Interviewer: A phenylalanine on one of the target's strands lies against the binder's second helix. What are these two proteins?

Designer: The target is a copper homeostasis protein from Gallibacterium, possibly a single domain of it, and its partner is a 69-residue minibinder. Nothing here is measured: the structures and all effects on binding are a model's predictions.

Interviewer: The target's sequence is MKKLNYLFALLAAGTLIGCQQTTTATDNHAAVVGQYQGTLPCADCEGIKTSLSLNEDKSFNLTSEYLGKKDATFTENGIYTIANQVITLNTPASGEKSYYKITPKGLAVSDEQGTINSGENAADYILQKQ

The starting binder is DEEKYYRDERFEAYLLRRRIRNYIKLLRSKGLDDEAEEFFKIFLEIEDSDSFEAFLELIRKIERALESR

Backbone model:
Amino acid sequence: MKKLNYLFALLAAGTLIGCQQTTTATDNHAAVVGQYQGTLPCADCEGIKTSLSLNEDKSFNLTSEYLGKKDATFTENGIYTIANQVITLNTPASGEKSYYKITPKGLAVSDEQGTINSGENAADYILQKQ
Amino acid sequence: DEEKYYRDERFEAYLLRRRIRNYIKLLRSKGLDDEAEEFFKIFLEIEDSDSFEAFLELIRKIERALESR
């Protein structure tokens, strides 16, 4: 019986849960619109200086510069979508897909399911919002 | 260190696959279509593997082809 009385007190705090009913955007793309930058790991170079723009029209621009490699700067363009806090970049020219998990620290390189690097180098795989 | 390397290698292999595709596009933009086609066939043979070193070997072959131009 003690737990039931305490649960009724927690239900009174349910008005706070009602405040958490602040609208969850069905398509939360407005929250991710912006520019992101980071230097991703490179096995045989000094790093991949990466700039990702997520545009309001759902287009993206991705620039990758392979530091220490000659003439190795590449730009990709396409359409992005968002599902389950994972951004999918679709590059129509190649049909390739790239995935980024939305995290409090920025956009983390991920697989399609949102699996990210969780080791001690996890921060190296994050593009920070500018 | 083996456990740490495995986690980093998986994500680095993903980034290497994207680099190979970018390098193949670069070869085509320089008119090296025969080389790009040959390297693309090799890439398709290995692209689903965990072979970090196979991706690096292919990258080095592409870089050598780019240097000759």
């Amino acid at each position: 019986m003690k737990k039931l009385n305490y649960l009724f007190a927690l239900l009174a705090a349910g008005t706070l849960i009602g405040c958490q009913q602040t609208t969850t955007a069905t398509d939360n793309h407005a929250a991710v619109v912006g520019q992101y930058q980071g230097t991703l790991p490179c096995a045989d170079c000094e790093g991949i200086k990466t700039s990702l723009s997520l545009n309001e029209d759902k287009s993206f621009n991705l620039t990758s510069e392979y530091l220490g490699k000659k003439d190795a700067t590449f730009t990709e363009n396409g359409i992005y979508t968002i599902a389950n806090q994972v951004i999918t970049l679709n590059t129509p020219a190649s049909g390739e897909k790239s995935y980024y998990k939305i995290t409090p620290k920025g956009l983390a390189v991920s697989d399609e399911q949102g699996t990210i690097n969780s080791g001690e180098n996890a921060a190296d795989y994050i593009l920070q919002k500018q | 260190d083996e456990e740490k390397y495995y986690r980093d290698e998986r994500f680095e292999a993903y980034l290497l696959r994207r680099r190979i595709r970018n390098y193949i596009k670069l070869l085509r933009s320089k008119g090296l279509d025969d080389e790009a086609e040959e390297f693309f066939k090799i890439f398709l043979e290995i692209e689903d593997s965990d072979s970090f070193e196979a991706f690096l070997e292919l990258i080095r072959k592409i870089e050598r082809a780019l240097e000759s131009r």

What does the binder's Arg19→Gln do?

Designer: Arg19, on helix 2, forms a salt bridge with the target's Asp44 and rests on Tyr66, close to the positive Lys69. The design ranks higher and becomes the current lead. Glutamine hydrogen-bonds to Asp44 and keeps the Tyr66 contact, probably preserving a polar link without the repulsion from Lys69.

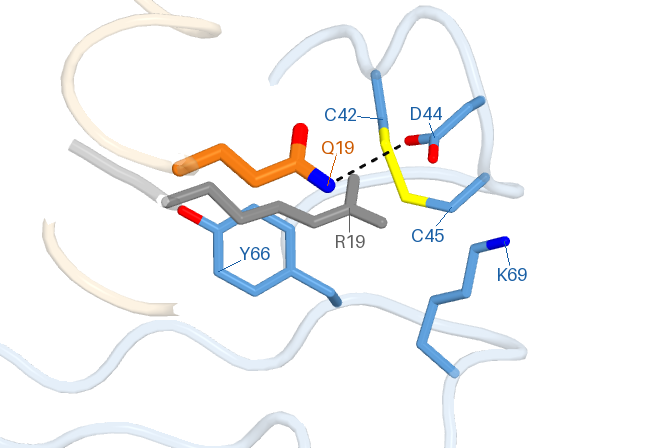
Arg19→Gln near the target's Asp44, Tyr66 and Lys69, with the old side chain gray, the new one orange and target residues blue. These views use one predicted model apiece and draw its polar contacts as dashes; only those that persist from model to model count as bonds in the text.

Interviewer: And Arg21→Tyr together with Ile59→Val?

Designer: Arg21 pairs with the target's Glu96, while Ile59, on helix 4, only grazes its Asp44. Predicted binding is about the same, so the current lead stays. Tyrosine trades the salt bridge for packing on the target's Ser94, and valine remains peripheral. Gains and losses may cancel.

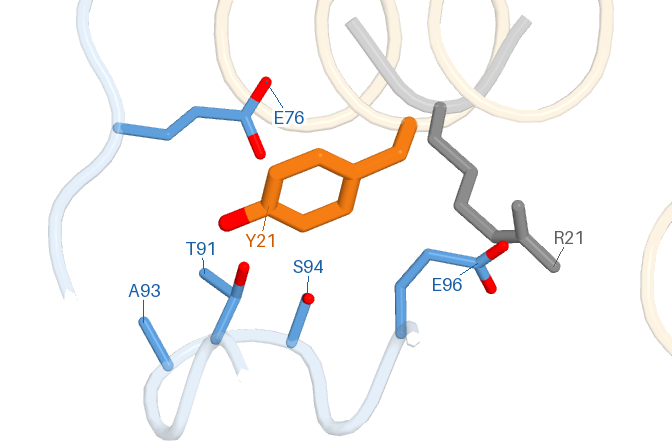
Arg21→Tyr beside the target's Ser94 and Glu96.

Interviewer: What about Leu15→Gly with Leu26→Phe?

Designer: Both are on helix 2. Leu15 nestles against the target's Leu40, Pro41 and Tyr125, and Leu26 against its Asp71 and Phe74. This design is far less likely to bind, by the model, which finds no reliable placement for it. Glycine removes a hydrophobic side chain and tends to loosen helices, while phenylalanine adds bulk; either could be responsible.

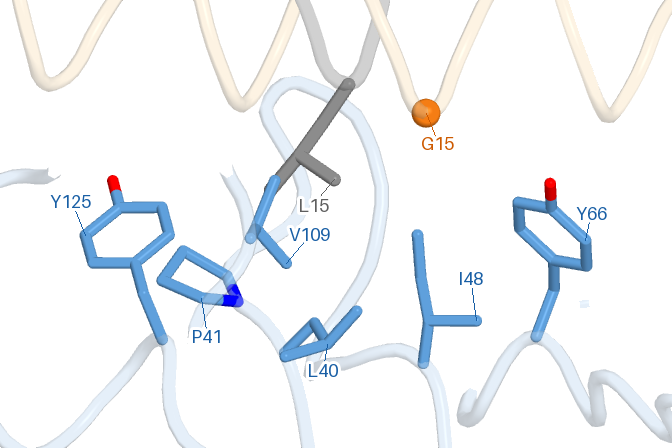
Leu15→Gly among the target's Leu40, Pro41 and Tyr125.

Interviewer: Suppose the only replacement is Leu15→Gln?

Designer: Leucine starts from that same hydrophobic patch. The modelled interaction gets weaker, and leucine stays. Glutamine touches the target's Ile48 instead of Leu40, Pro41 and Tyr125. A polar amide probably suits this greasy surface poorly.

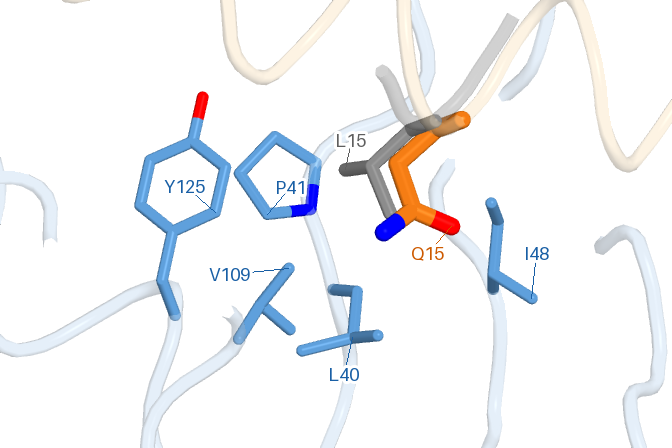
Leu15→Gln with the target's Leu40, Pro41, Ile48 and Tyr125.

Interviewer: How does Ser29→Arg fare?

Designer: Ser29, farther along helix 2, has no lasting contact with the target. With arginine, predicted binding is stronger, and this becomes the current lead. The side chain hydrogen-bonds to the backbone of the target's Asp71 and Thr73 and lies on Phe74. Its length apparently reaches partners that serine cannot, though the binder also shifts, rearranging other contacts.

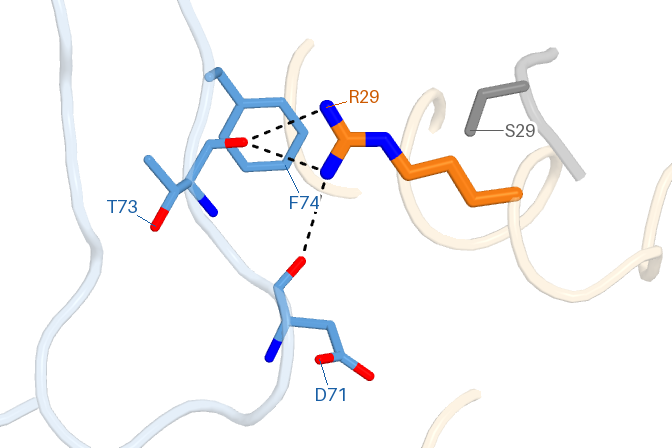
Ser29→Arg near the target's Asp71, Thr73 and Phe74.

Interviewer: What happens with Leu26→Phe alone?

Designer: In the current lead, Leu26 touches the target's Asp71. The design ranks lower and is set aside. The ring adds contacts with the target's Ala72 and Phe74, but the binder moves and its Arg60 loses a salt bridge to the target's Asp44. Extra bulk here may disturb the fit elsewhere.

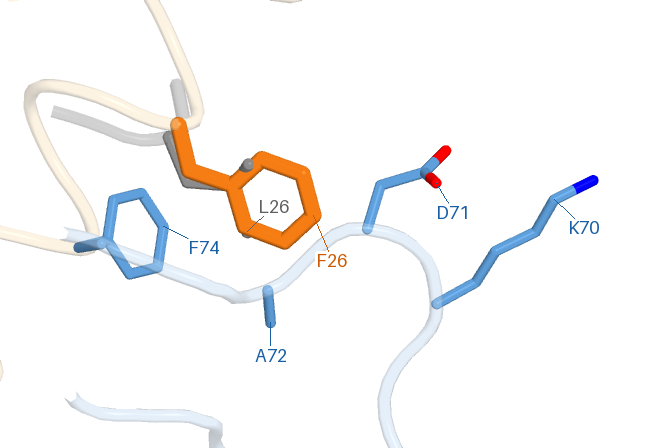
Leu26→Phe beside the target's Asp71, Ala72 and Phe74.

Interviewer: And Arg60→Lys?

Designer: Arg60 makes that salt bridge to Asp44 from helix 4. The lysine version is expected to be a weaker binder, so arginine stays. Lysine still touches Asp44, but without the bridge. Arginine's longer reach and broad charged tip probably meet the carboxylate better.

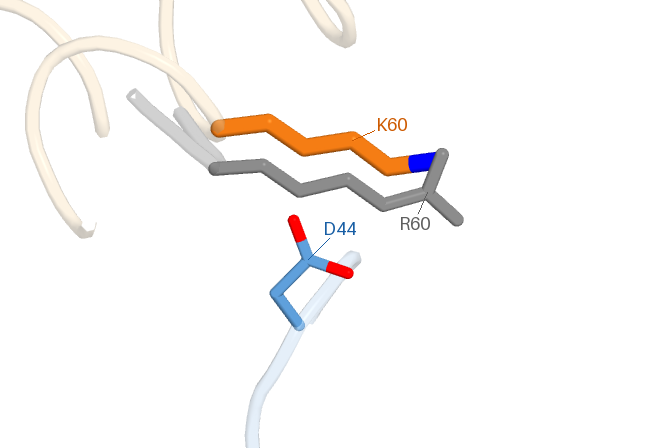
Arg60→Lys beside the target's Asp44.

Interviewer: What comes of Glu12→Phe plus Asn22→Ala?

Designer: Glu12, in the loop before helix 2, just brushes the target's Tyr125. Asn22 sits on the target's Tyr66 and Phe74, hydrogen-bonding to the tyrosine. The modelled interaction gets stronger, and both replacements enter the current lead. Phe12 spreads across the target's Val109, Ser110, Ile116, Asn117 and Tyr125, while Ala22 keeps the packing without the hydrogen bond. Covering that partly hydrophobic surface plausibly helps, but the pair doesn't reveal each replacement's share.

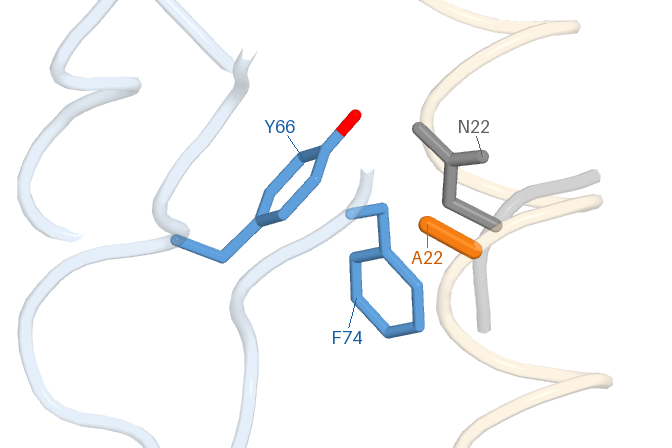
Asn22→Ala against the target's Tyr66 and Phe74.

Interviewer: What does Arg21→Lys do?

Designer: Arg21 now lies on the target's Ser94 as well as pairing with Glu96. Predicted binding is weaker, and the current lead stands. Lysine keeps the salt bridge but leaves Ser94, and the binder's Phe12 and Tyr14 lose contact with the target's Tyr125 and Tyr99, respectively. Charge alone seems insufficient here.

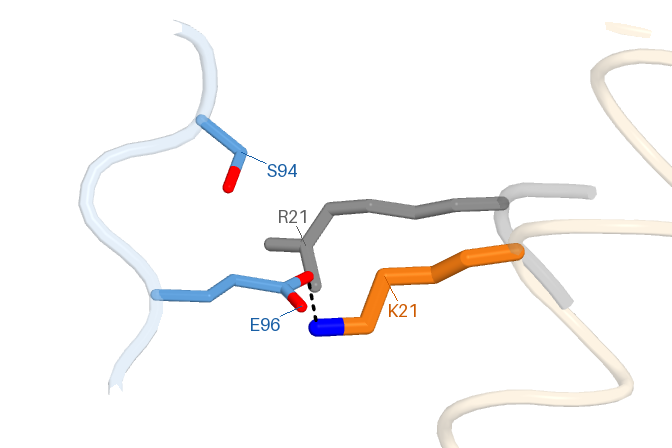
Arg21→Lys with the target's Ser94 and Glu96.

Interviewer: How about Gln19→Met?

Designer: Gln19 now hydrogen-bonds to the backbone of the target's Ala43 and packs against that residue and Tyr66. The design ranks far lower and is dropped. No trustworthy bound arrangement emerges, so there are no new contacts to inspect. Methionine is similar in size but lacks the amide, which suggests this position needs a hydrogen-bonding group.

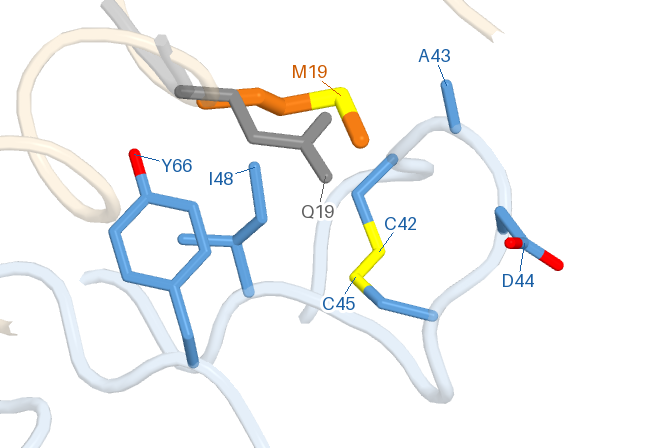
Gln19→Met, with the variant laid onto the earlier design's pose, near the target's Ala43, Asp44 and Tyr66.

Interviewer: And Arg17→His with Arg29→His?

Designer: Arg17, on helix 2, pairs with the target's Glu96. Arg29 has its backbone hydrogen bonds, its Phe74 contact and a salt bridge to the target's Asp71. The modelled interaction gets much weaker, so both arginines stay. The binder shifts, and neither histidine holds on to the target. Being shorter and mostly uncharged, they probably cannot sustain those links, though the blame can't be divided between them.

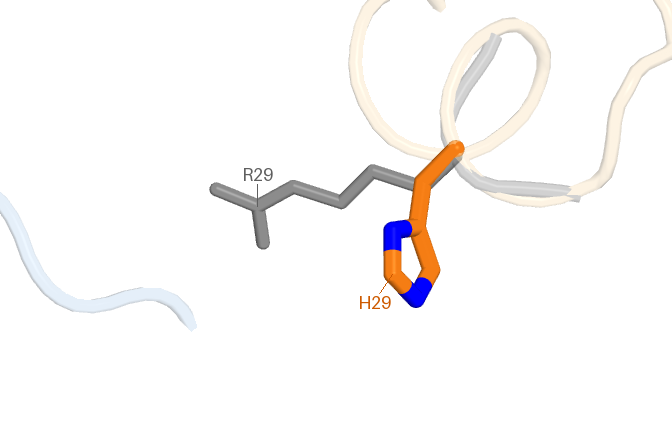
Arg29→His, with the old binder laid onto the new pose and no target residue close enough to be drawn.

Interviewer: What is the effect of Leu15→Val?

Designer: In the current lead, Leu15 rests on the target's Val109. This design is expected to be a much weaker binder, and leucine is retained. Valine touches the target's Tyr125 instead, while the binder's Phe12 loses that partner. Valine is hydrophobic too, but shorter and less comfortable in a helix. Taken with the glutamine result, this suggests that shape matters as well as greasiness.

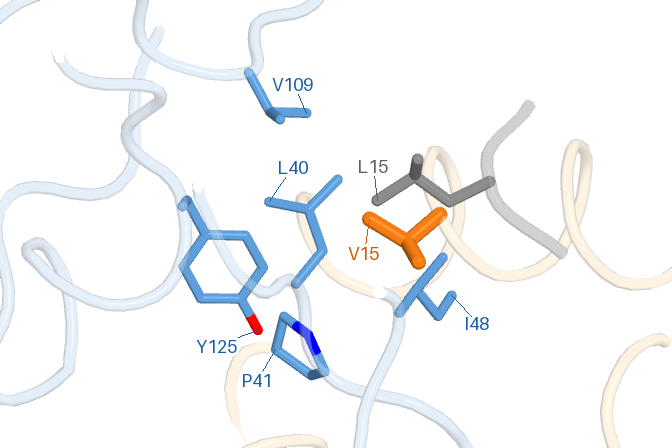
Leu15→Val near the target's Val109 and Tyr125.

Interviewer: What about Ile59→Leu?

Designer: Ile59 only skims the target's Ala43. Predicted binding is far weaker, so the current lead is unchanged. Leucine makes only glancing contact with Ala43 and Asp44, yet the binder moves, and its Tyr14 comes off the target's Ser98 and Tyr99. The local contacts don't explain so large an effect; altered packing within the binder is one possibility.

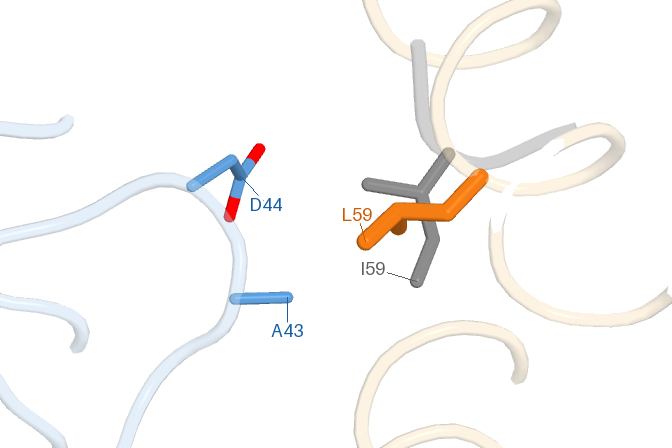
Ile59→Leu near the target's Ala43 and Asp44.

Interviewer: And Arg21→Ile?

Designer: Arg21 again starts out against the target's Ser94 and Glu96. The design is much less likely to bind, by the model, and is not kept. Isoleucine hardly reaches Glu96 and gives up both Ser94 and the salt bridge. Tyrosine also lacked that bridge, yet its design held level in an earlier background, with Val59 alongside. Reaching Ser94, as arginine and tyrosine do, may therefore be part of what matters.

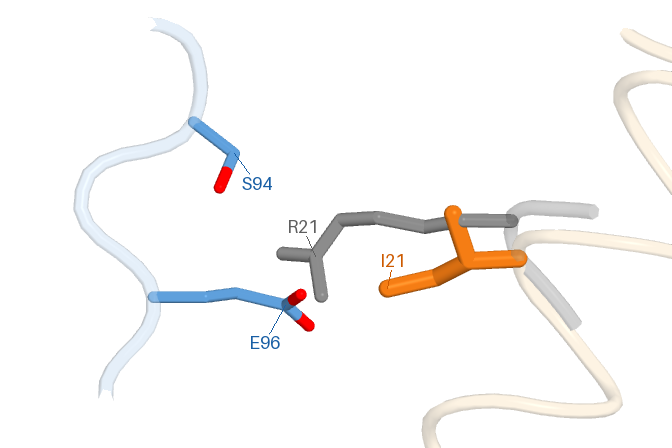
Arg21→Ile beside the target's Ser94 and Glu96.

Interviewer: How does Asp8→Phe fare?

Designer: Asp8, in the loop before helix 2, packs on the target's Asn117 and Tyr125 and hydrogen-bonds to Asn121 and Tyr125. The design ranks far lower, and aspartate stays. Phenylalanine merely brushes Asn117 and Tyr125. Its ring cannot replace those hydrogen bonds, which probably help seat the loop.

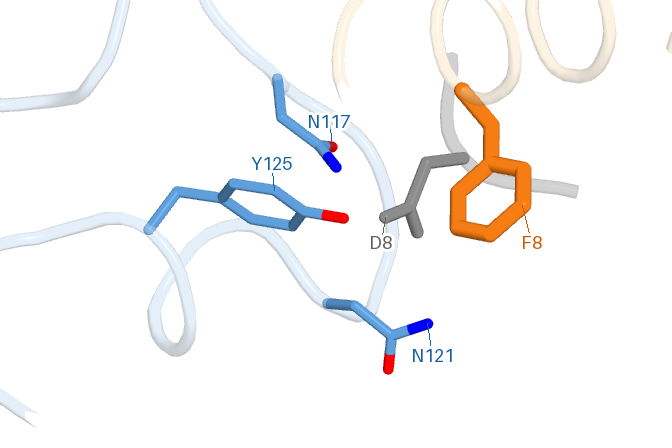
Asp8→Phe near the target's Asn117, Asn121 and Tyr125.

Interviewer: What does Phe12→Gly do?

Designer: Phe12 covers the target's Val109, Ser110, Ile116, Asn117 and Tyr125. The modelled interaction gets weaker, so phenylalanine remains. Glycine makes no persistent contact, and the binder's Arg17 also loses its salt bridge to the target's Glu96. This supports a contribution from the ring, although glycine's flexibility could matter too.

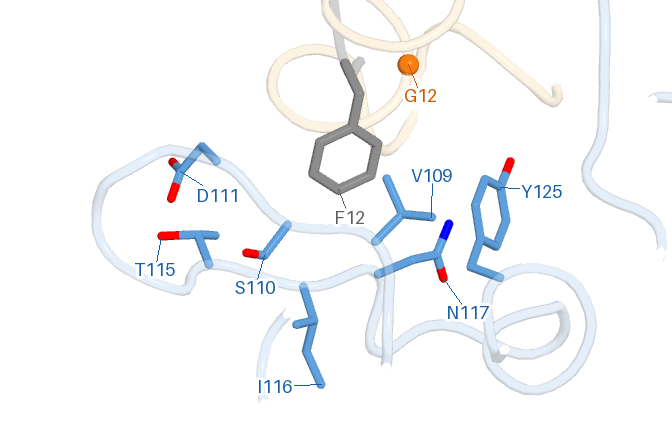
Phe12→Gly with the target's Val109, Ser110, Ile116, Asn117 and Tyr125.

Interviewer: Which design is best overall?

Designer: The one combining Glu12→Phe, Arg19→Gln, Asn22→Ala and Ser29→Arg. It ranks far higher than the starting binder, and its interface is predicted with confidence.

Its sequence is DEEKYYRDERFFAYLLRRQIRAYIKLLRRKGLDDEAEEFFKIFLEIEDSDSFEAFLELIRKIERALESR

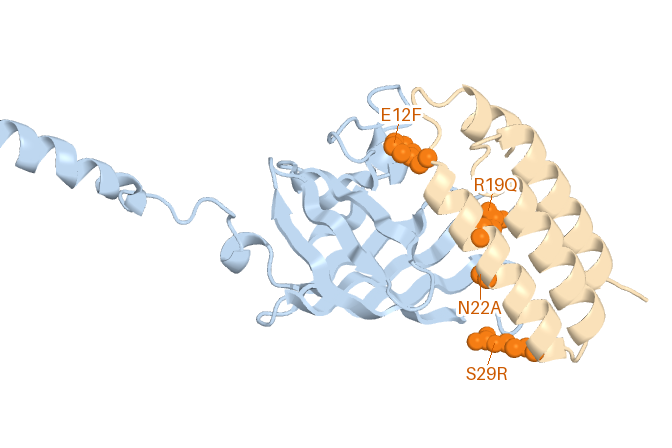
The whole final complex, with the target pale blue, the binder pale orange and the side chains that differ from the start as orange spheres.

Interviewer: So what does this target want from a binder?

Designer: The predictions favor hydrophobic cover around the target's Val109, with an aromatic ring at binder position 12 and leucine at 15. The binder's Tyr14 also packs there, though it is never varied. Against the target's Phe74, they favor leucine over phenylalanine at 26 and accommodate alanine at 22.

Around those patches, they favor well-placed polar groups: aspartate at 8 for the target's Asn121 and Tyr125, and glutamine at 19 for its Ala43 backbone. Arginines suit the acidic residues, with binder position 21 meeting Glu96, 29 meeting Asp71 and the nearby backbone, and 60 meeting Asp44. Arg17 also pairs with Glu96, but is never changed alone.

They disfavor hydrophobic replacements at 8 and 19, smaller or polar ones at 15, and shorter substitutes for the arginines. Even conservative swaps, such as lysine for arginine or leucine for Ile59, can weaken predicted binding.